The target was the DUF1579 domain-containing protein from a Saprospiraceae bacterium.

Target sequence: MKKINGLVLVVCLSLGFNQLAAQENVKSQFDFWIGEWDVYKYGTDTLVGKSKISSILDGHGILEEYEAIGSKYRGTSLNKYNQLSGQWEQYYIDNSGLTLHLKGQLKEDKMILGNSVQRGEKTIQNRITWQAEPGKSSVRQTWTQLQEDTGNDKNKDSTDWALLFDGEYKPRSK

Starting nanobody, numbered sequentially rather than by an antibody scheme: EVQLVESGGGVVQPGGSLRLSCVASRINFEASFMAWYRQTPGNQRDWLATISVDGFESYADSVKGRFTVSRDNAKNTVYLQMNSLRPEDTALYYCRDVFPVYWGQGTLVTVSS

Predicted starting complex, target first:
């Protein structure tokens, strides 16, 4: 009885420390996006926007401020690792009236956030990915969307996803 | 009330061209992502093309190289230039404001000899 209790106590303490260290590592998973950026259409020299991505609240949050070039479009988001759900969350709003609430995780060097919402008879799925590009100081961001009628029809292959954004964040030179 | 009004549909021979227009009202058009879809009876709407506020264009494989999307923010208008039309392009064509989701009433395109 006492030996079993002592063993259980030691195991619980070890798991507690491992969980704490894992939580701290997770908070830095999106830090590769922090910076001041010029944003280009991926694979081109076309400047499409400027973005400032800031660490806020003593590293507990990330703020995005995006402005398009040549239009009045602007967007902003708050980003946080939610310790209760074990997921990253983004709340995105813009001056078109869009609201997105996205959830997901870092997988294989990509931050992958998405949602699935019902609108009338249709299901709308959003997927946004961020990747620090290997061997570069740039970040690629893509946003794709799938819209399906509710029910049984399922042409869900990659040809059904609309590409809404594909940008390359390059460090702003001064 | 938001309105999206498509026009420019009609009857055309195979290999012909049409230009569709979609005029938007009561939306912040300069900040809107705009898209084109088409629908045949009994089927869901198929995505064809999207143009972002940043000018990024994307196309479904079935229309890539034949269709071109464009926008004129001063006129609150998005266009679909359709070239090399085929009988299977016969459909009701819709424009859409991607966010928020609004649909037009559609314009009919018929490709027949």
């Amino acid at each position: 009885m006492k030996k079993i209790n002592g063993l259980v106590l030691v195991v619980c303490l070890s798991l507690g420390f491992n969980q704490l260290a894992a939580q701290e590592n997770v908070k830095s998973q999106f830090d590769f996006w922090i910076g001041e950026w010029d944003v280009y259409k991926y694979g081109t020299d076309t400047l499409v926007g400027k973005s400032k991505i800031s660490s806020i609240l003593d590293g507990h949050g990330i703020l995005e401020e995006y402005e398009a070039i040549g239009s009045k479009y602007r967007g902003t988001s708050l980003n946080k690792y939610n310790q209760l759900s074990g997921q990253w969350e983004q709340y995105y709003i813009d001056n078109s009236g869009l609201t997105l609430h996205l959830k997901g995780q870092l997988k294989e060097d990509k931050m992958i956030l998405g949602n699935s919402v019902q609108r009338g008879e249709k299901t709308i799925q959003n997927r946004i990915t961020w990747q620090a590009e290997p061997g570069k100081s740039s970040v690629r961001q893509t946003w794709t969307q799938l819209q399906e009628d509710t029910g049984n029809d399922k042409n869900k292959d990659s040809t059904d996803w609309a590409l809404l954004f594909d940008g390359e964040y390059k460090p702003r030179s001064k | 009330e938001v309105q999206l009004v498509e026009s420019g549909g009609g009857v055309v021979q195979p290999g012909g061209s049409l230009r569709l227009s979609c005029v938007a009202s009561r939306i912040n058009f300069e900040a809107s992502f705009m898209a084109w879809y088409r629908q045949t009876p009994g089927n869901q709407r198929d995505w064809l093309a999207t143009i972002s506020v940043d000018g990024f264009e994307s196309y479904a494989d079935s229309v890539k190289g034949r269709f071109t999307v464009s926008r004129d923010n001063a006129k609150n208008t998005v266009y679909l230039q359709m070239n090399s039309l085929r009988p299977e392009d016969t459909a009701l064509y819709y424009c859409r404001d991607v966010f928020p989701v609004y649909w037009g009433q559609g314009t009919l395109v018929t490709v027949s000899s």

Every structure and every effect on binding described here was predicted by computation, not measured.

The first trial changed the binder's alanine 31 to threonine and glycine 55 to arginine. Ala31, in CDR1, rested against the target's Asn95 and Ser96, while Gly55, in CDR2, grazed its Lys41. With both mutations, the complex was predicted to be less stable, and the starting sequence remained the working design. The variant could not be placed reliably on the target, so its contacts were unknown. Repulsion between the new arginine and target Lys41 was one possible cause.

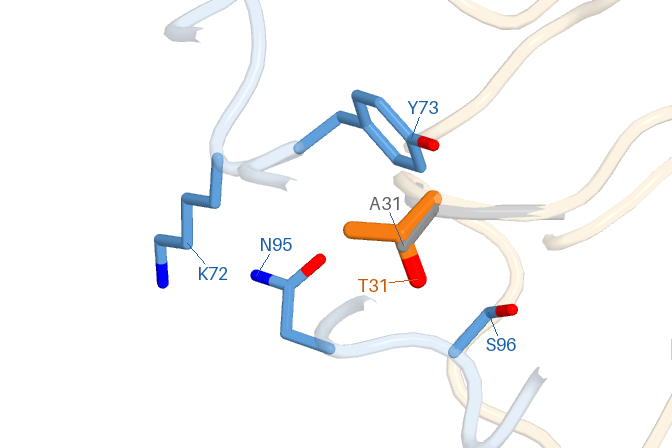
Alanine 31 to threonine, overlaid on the earlier pose, with the old side chain gray, the new one orange, and target Lys72, Tyr73, Asn95 and Ser96 blue. These views use one predicted model apiece and draw its polar contacts as dashes; the text follows the consensus of the predictions, so the two can differ.

The second trial changed valine 53 to proline in CDR2 and valine 101 to aspartate in CDR3. Val53 lay against target Tyr73, and Val101 only brushed target Arg119 and Ile124. Put simply, the binder was predicted to stick far more tightly, and this became the working design. Pro53 kept the tyrosine contact and added a backbone hydrogen bond to target Ser71. Asp101 settled against Arg119 and Ile124, forming a salt bridge with the arginine. Pairing that positive charge probably helped, though proline may also have stiffened its loop.

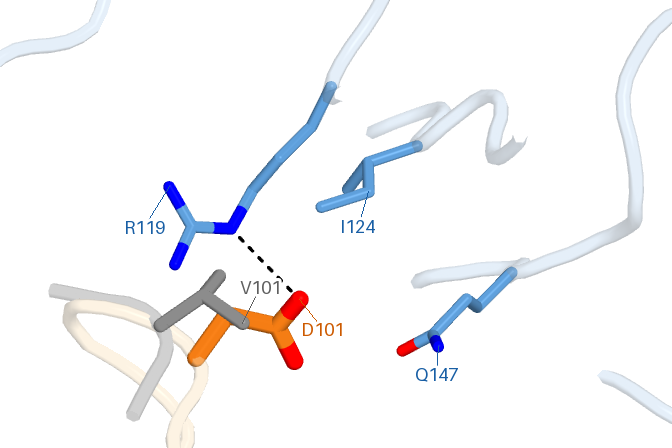
Valine 101 to aspartate, with target Arg119, Ile124 and Gln147.

The third trial changed asparagine 28 to histidine and aspartate 101 to glutamate. Asn28, in CDR1, hydrogen-bonded to the backbone of target Asn95, and Asp101 held target Arg119 and Ile124. The verdict was lower predicted affinity than the working design, which stayed in place. His28 made only glancing contact with Asn95, while Glu101 kept the salt bridge but left Ile124, and the binder shifted. The longer acid may have fitted less well, although its effect could not be separated from the histidine's.

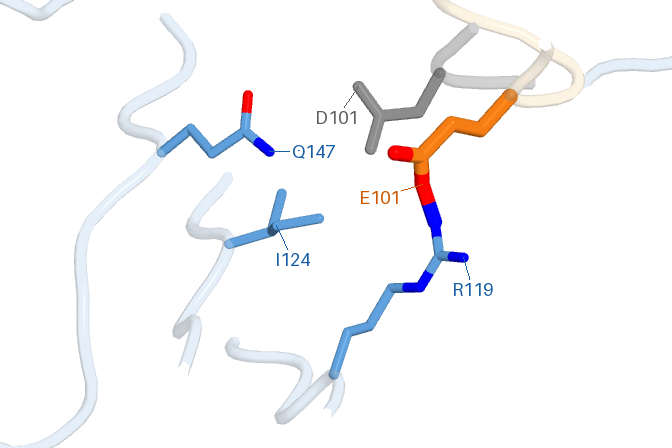
Aspartate 101 to glutamate, with target Arg119, Ile124 and Gln147.

The fourth trial changed serine 32 to histidine, at a CDR1 position with no lasting target contact. This amounted to an upgrade in predicted binding and was carried forward. His32 reached target Ser96, while the neighboring binder residue Phe33 traded target Tyr73 for Leu164. As the only mutation, histidine earned the credit, probably because its ring spanned a gap that serine could not.

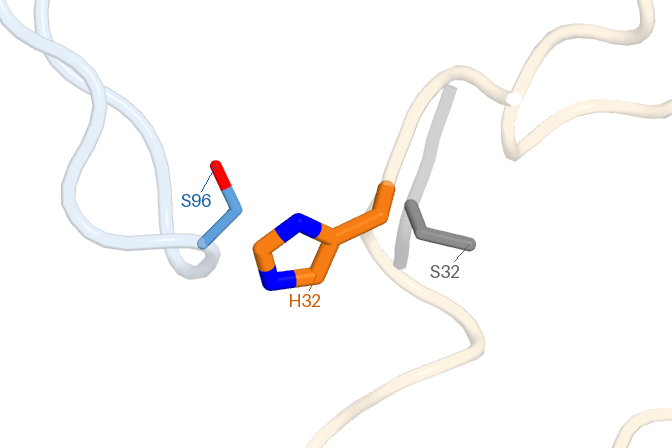
Serine 32 to histidine, with target Ser96.

The fifth trial changed threonine 50 to methionine and aspartate 101 to leucine. Thr50, in CDR2, touched target Leu164, while Asp101 now paired with target Lys122 and leaned on Ile124. When introduced together, the mutations greatly impaired modelled binding and were dropped. Met50 touched target Ala162 as well as Leu164, and Leu101 lay against target Arg119. The binder shifted, and its Asn28 lost its hydrogen bond. Leucine's inability to form a salt bridge was a likely cost, and methionine's bulk may have added to it.

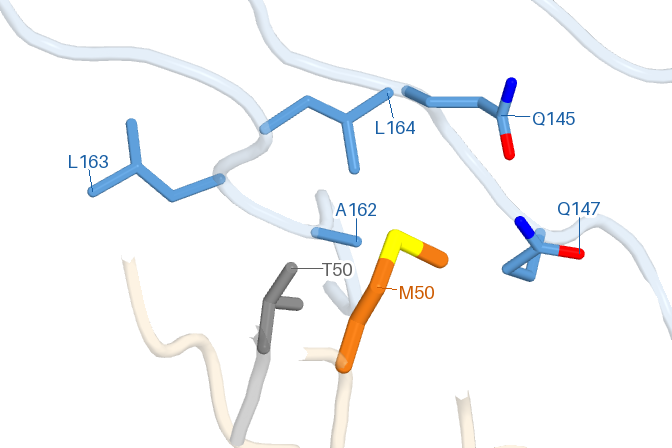
Threonine 50 to methionine, with target Gln145, Gln147, Ala162, Leu163 and Leu164.

The sixth trial changed glutamate 30 to lysine, proline 100 to glycine and tyrosine 102 to asparagine. Glu30, in CDR1, lay against target Lys72. In CDR3, the Pro100 backbone hydrogen-bonded to target Arg119, which Tyr102 skimmed. What these mutations did was lower predicted affinity sharply, so none was kept. Lys30 touched target Ser71 and Lys72, Gly100 lost the hydrogen bond, and Asn102 found no stable partner. Binder Asn28 and Ala31 also let go of the target's Asn95–Ser96 loop. Adjacent positive charges and a floppier CDR3 were both plausible causes.

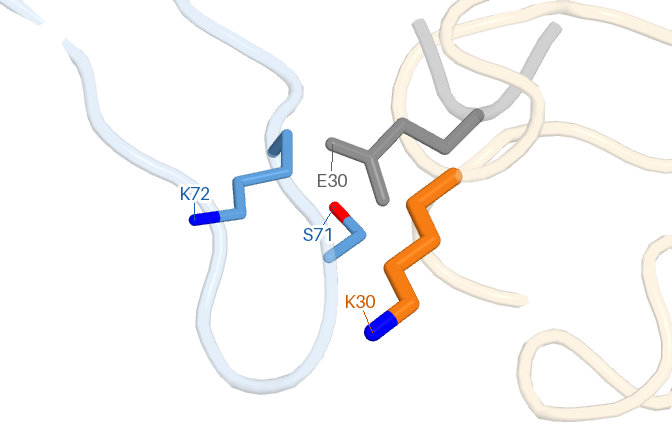
Glutamate 30 to lysine, with target Ser71 and Lys72.

The seventh trial changed asparagine 28 to aspartate, alanine 31 to threonine and aspartate 54 to serine. Asn28 and Ala31 held the target's Asn95–Ser96 loop. Asp54, in CDR2, hydrogen-bonded to target Tyr66 amid Val48, Ala68 and Phe165. Once the binder acquired all three, the complex was computed to be more stable, making this the working design. Asp28 formed a salt bridge with target Lys72, Thr31 touched target Lys72, Tyr73 and Ser96, and Ser54 retained only Val48. The gain may have come from placing an acid beside a lysine, removing one from largely nonpolar surroundings, or filling more space with threonine.

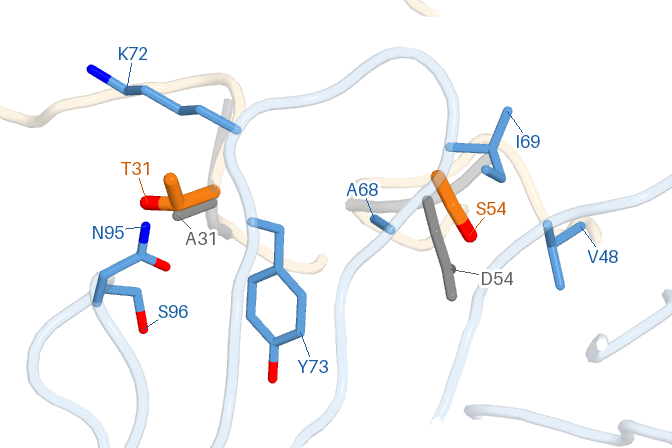
Aspartate 54 to serine and alanine 31 to threonine, with target Val48, Ala68, Lys72, Tyr73 and Ser96.

The eighth trial changed phenylalanine 56 to tyrosine and phenylalanine 99 to leucine. Phe56, in CDR2, covered target Lys41 and the strand from Leu163 to Asp166. Phe99, in CDR3, met target Leu98, Trp143 and Leu164. In short, the binder was expected to stick less tightly, and the pair was set aside. Tyr56 gained a hydrogen bond to the Asp166 backbone but left Leu163, and both new residues lost Leu164. The hydroxyl's bond may not have repaid the cost of shedding water, but the contacts did not settle the cause.

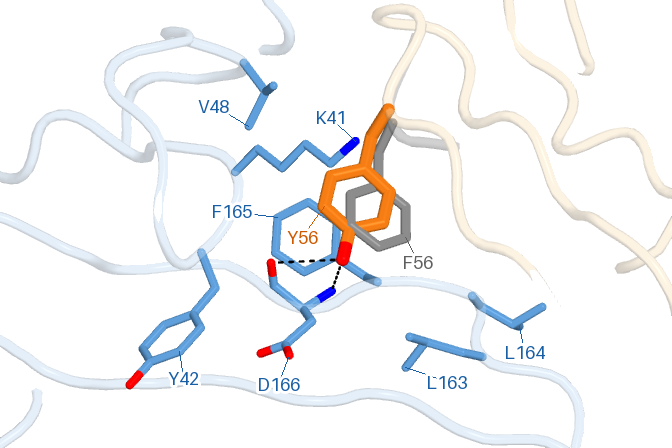
Phenylalanine 56 to tyrosine, with target Lys41 and Leu163 through Asp166.

The ninth trial changed threonine 31 to aspartate and proline 100 to tyrosine. Thr31 sat against target Lys72, Tyr73 and Ser96, and Pro100 made its backbone bond to target Arg119. Predicted affinity stood below that of the working design, which was retained. Asp31 kept only Ser96, while Tyr100 exchanged the arginine for hydrogen bonds to the backbone of target Ser96 and Leu98. Binder Glu30, Phe33 and Phe56 also lost contacts, suggesting that a looser fit outweighed the new bonds.

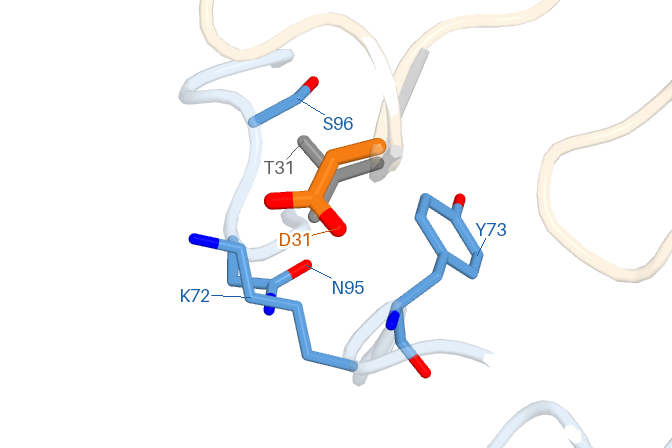
Threonine 31 to aspartate, with target Lys72, Tyr73, Asn95 and Ser96.

The tenth trial changed aspartate 28 to tyrosine and valine 98 to serine. Asp28 paired with target Lys72, and Val98, in CDR3, rested on target Leu164. The pair was a large downgrade to modelled binding and was discarded. Tyr28 scarcely reached the lysine, Ser98 had no persistent contact, and binder Asp101 lost its salt bridges to target Arg119 and Lys122. Lost charge pairing in both loops, along with a lost hydrophobic contact, probably explained the drop.

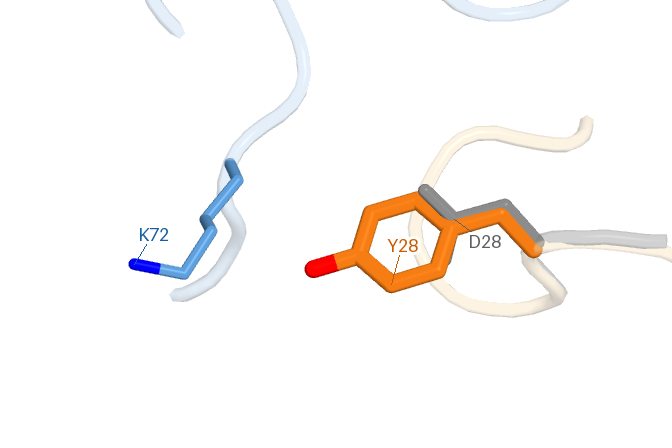
Aspartate 28 to tyrosine, with target Lys72.

The eleventh trial changed proline 53 to glycine and aspartate 101 to tryptophan. Pro53 touched target Tyr73, while Asp101 bridged target Arg119 and Lys122 beside Ile124. Introduced into the binder, the mutations severely impaired predicted binding and were not kept. Gly53 made a backbone hydrogen bond to target Ser71 but lost Tyr73. Trp101 spread over target Arg119, Ile124 and Gln147. Its broad ring apparently could not replace the salt bridges, and glycine may also have loosened CDR2.

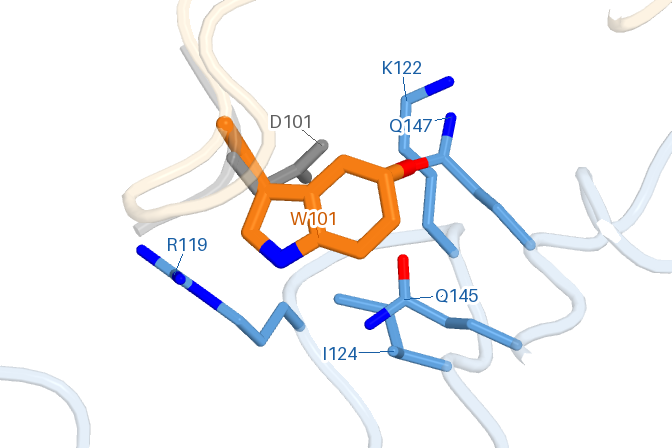
Aspartate 101 to tryptophan, with target Arg119, Lys122, Ile124, Gln145 and Gln147.

The twelfth trial changed phenylalanine 99 to serine and proline 100 to leucine. Phe99 lay among target Leu98, Trp143 and Leu164, and the Pro100 backbone bonded to target Arg119. Their effect was to raise predicted affinity, and both entered the working design. Ser99 only grazed target Ser96 and Leu98, and the binder's Leu100 touched target Gly97. These local contacts did not explain the gain. A reshaped CDR3 may have let the rest seat better, since binder Glu30 gained a salt bridge with target Lys72, Thr31 reached target Asn95, and framework Gln44 reached target Glu148.

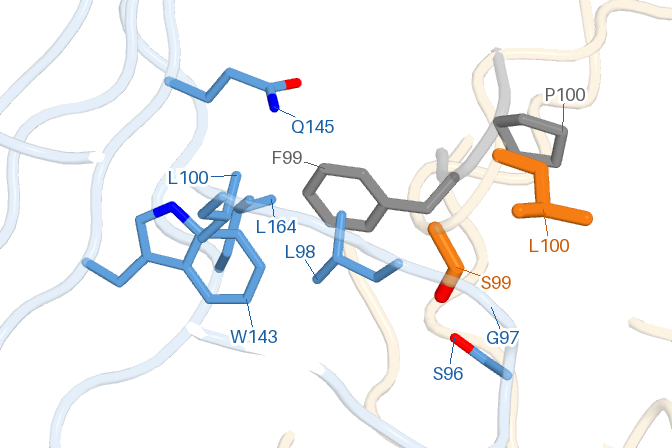
Phenylalanine 99 to serine and proline 100 to leucine, with target Ser96, Gly97, Leu98, Trp143 and Leu164.

The thirteenth trial changed glutamate 30 to aspartate, threonine 31 to valine and phenylalanine 56 to alanine. Glu30 engaged target Ser71 and Lys72, Thr31 sat among target Lys72, Tyr73, Asn95 and Ser96, and Phe56 covered target Lys41 and Leu163 through Asp166. With these mutations, the complex was predicted to be about as stable as before, so the working design stood. Asp30 exchanged its salt bridge for further hydrogen bonds to the same loop. Val31 kept threonine's contacts, suggesting that shape mattered there more than the hydroxyl. Ala56 retained only Lys41, a loss perhaps offset by new hydrogen bonds from binder Thr50 and Ser54 to the target backbone.

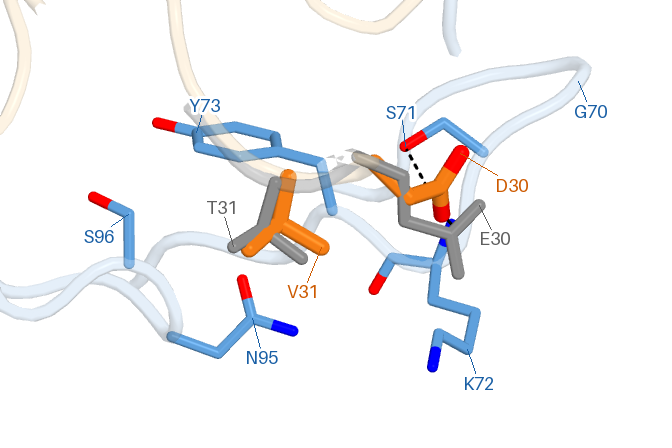
Threonine 31 to valine and glutamate 30 to aspartate, with target Ser71, Lys72, Tyr73, Asn95 and Ser96.

The fourteenth trial changed histidine 32 to glutamine, serine 58 to tryptophan and serine 99 to valine. His32 touched target Ser96, Ser58 in CDR2 hydrogen-bonded to the backbone of target Leu163, and Ser99 brushed target Ser96 and Leu98. Simply put, the modelled binder held less tightly, and the mutations were dropped. Gln32 bonded to the Ser96 backbone, Val99 lay along Ser96 through Leu98, and Trp58 covered target Lys41 and Leu163 through Asp166 without serine's hydrogen bond. The added bulk may have disturbed the fit, as binder Thr31 lost target Tyr73 and binder Phe33 lost target Trp143.

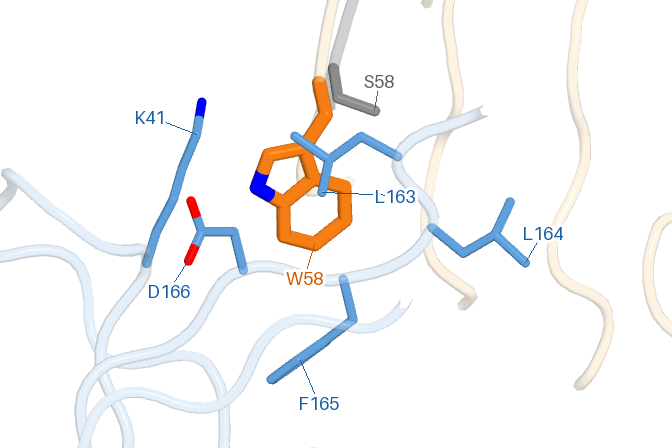
Serine 58 to tryptophan, with target Lys41 and Leu163 through Asp166.

The fifteenth trial changed serine 54 to glycine and phenylalanine 56 to alanine. Ser54 touched target Val48, and Phe56 spanned target Lys41 and Leu163 through Asp166. Computed affinity remained about level with the working design, which was left unchanged. Gly54 made only faint contacts, while Ala56 met target Lys41, Val48 and Phe165. Binder Phe33 also reached Phe165, and binder Thr50 bonded to the Leu163 backbone, so neighbors again seemed to compensate for the missing ring.

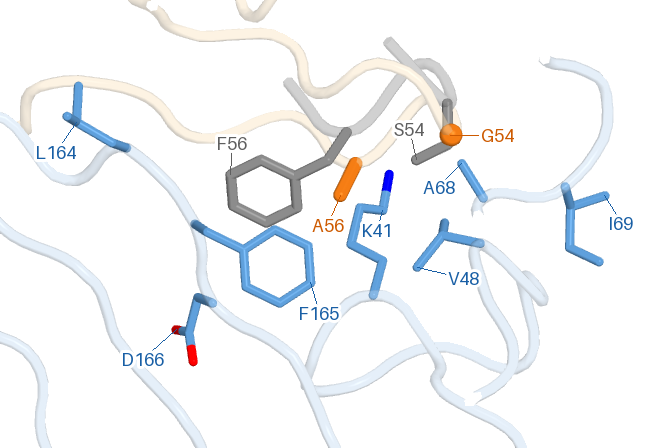
Phenylalanine 56 to alanine and serine 54 to glycine, with target Lys41, Val48, Ala68, Ile69 and Phe165.

The sixteenth trial changed proline 53 to arginine, serine 99 to proline and aspartate 101 to tryptophan. Pro53 rested on target Tyr73, Ser99 skimmed target Ser96 and Leu98, and Asp101 held target Arg119, Lys122 and Ile124. The set counted as a major downgrade to predicted binding and was rejected. Arg53 hydrogen-bonded to Tyr73, Pro99 touched Ser96, and Trp101 lay against target Arg119, Ile124 and Gln145. The missing salt bridges were again a likely cause, though binder Phe33 also lost target Tyr73 and Trp143.

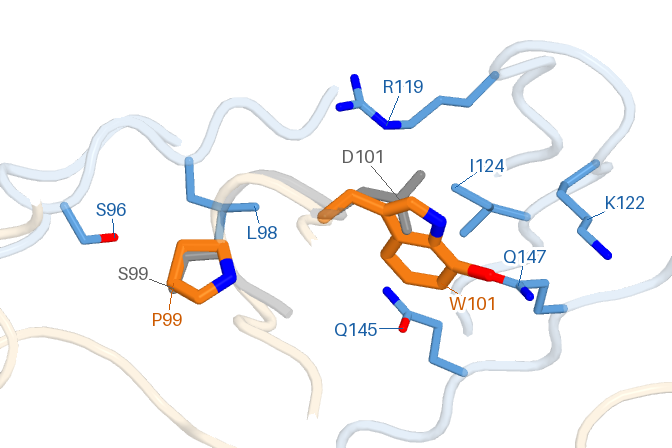
Aspartate 101 to tryptophan and serine 99 to proline, with target Ser96, Leu98, Arg119, Lys122, Ile124 and Gln145.

The best design came from the twelfth trial and carried Asp28, Thr31, His32, Pro53, Ser54, Ser99, Leu100 and Asp101. It was predicted to bind far better than the start, with a confidently modelled interface.

Final sequence: EVQLVESGGGVVQPGGSLRLSCVASRIDFETHFMAWYRQTPGNQRDWLATISPSGFESYADSVKGRFTVSRDNAKNTVYLQMNSLRPEDTALYYCRDVSLDYWGQGTLVTVSS

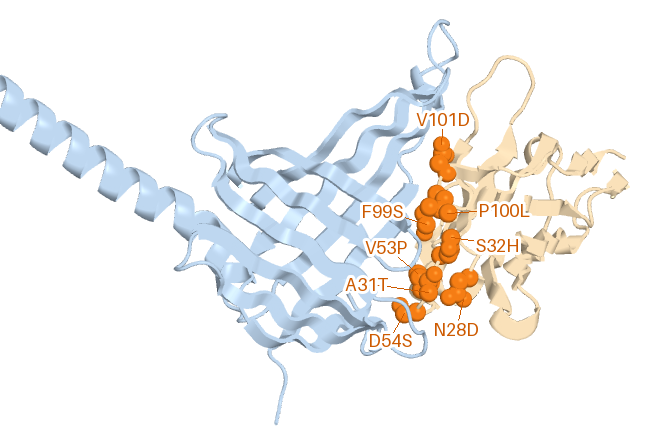
The whole final complex, with the target pale blue, the binder pale orange and the side chains that differ from the start as orange spheres.

The predictions favored acidic binder residues facing the target's positive charges: Asp101 at target Arg119 and Lys122, and Asp28 and Glu30 at target Lys72. They also favored a small branched side chain at binder position 31, histidine at 32 against target Ser96, and proline at 53 against target Tyr73. Binder Phe33, Trp47, Thr50 and Val98 covered the target's hydrophobic Ala162–Leu164 stretch, with binder Ser58 bonding to its backbone. Large rings were not always needed, as the binder tolerated alanine at 56 and glycine at 54, and improved with Ser99 beside Leu100.

The predictions disfavored variants that replaced binder Asp101, even with glutamate, put positive charge at 30 or 55, placed rings at 28, added bulk at 50 or 58, or put aspartate at 31 or serine at 98. Only His32 was tested alone, so the other preferences remained inferences from mutations made together.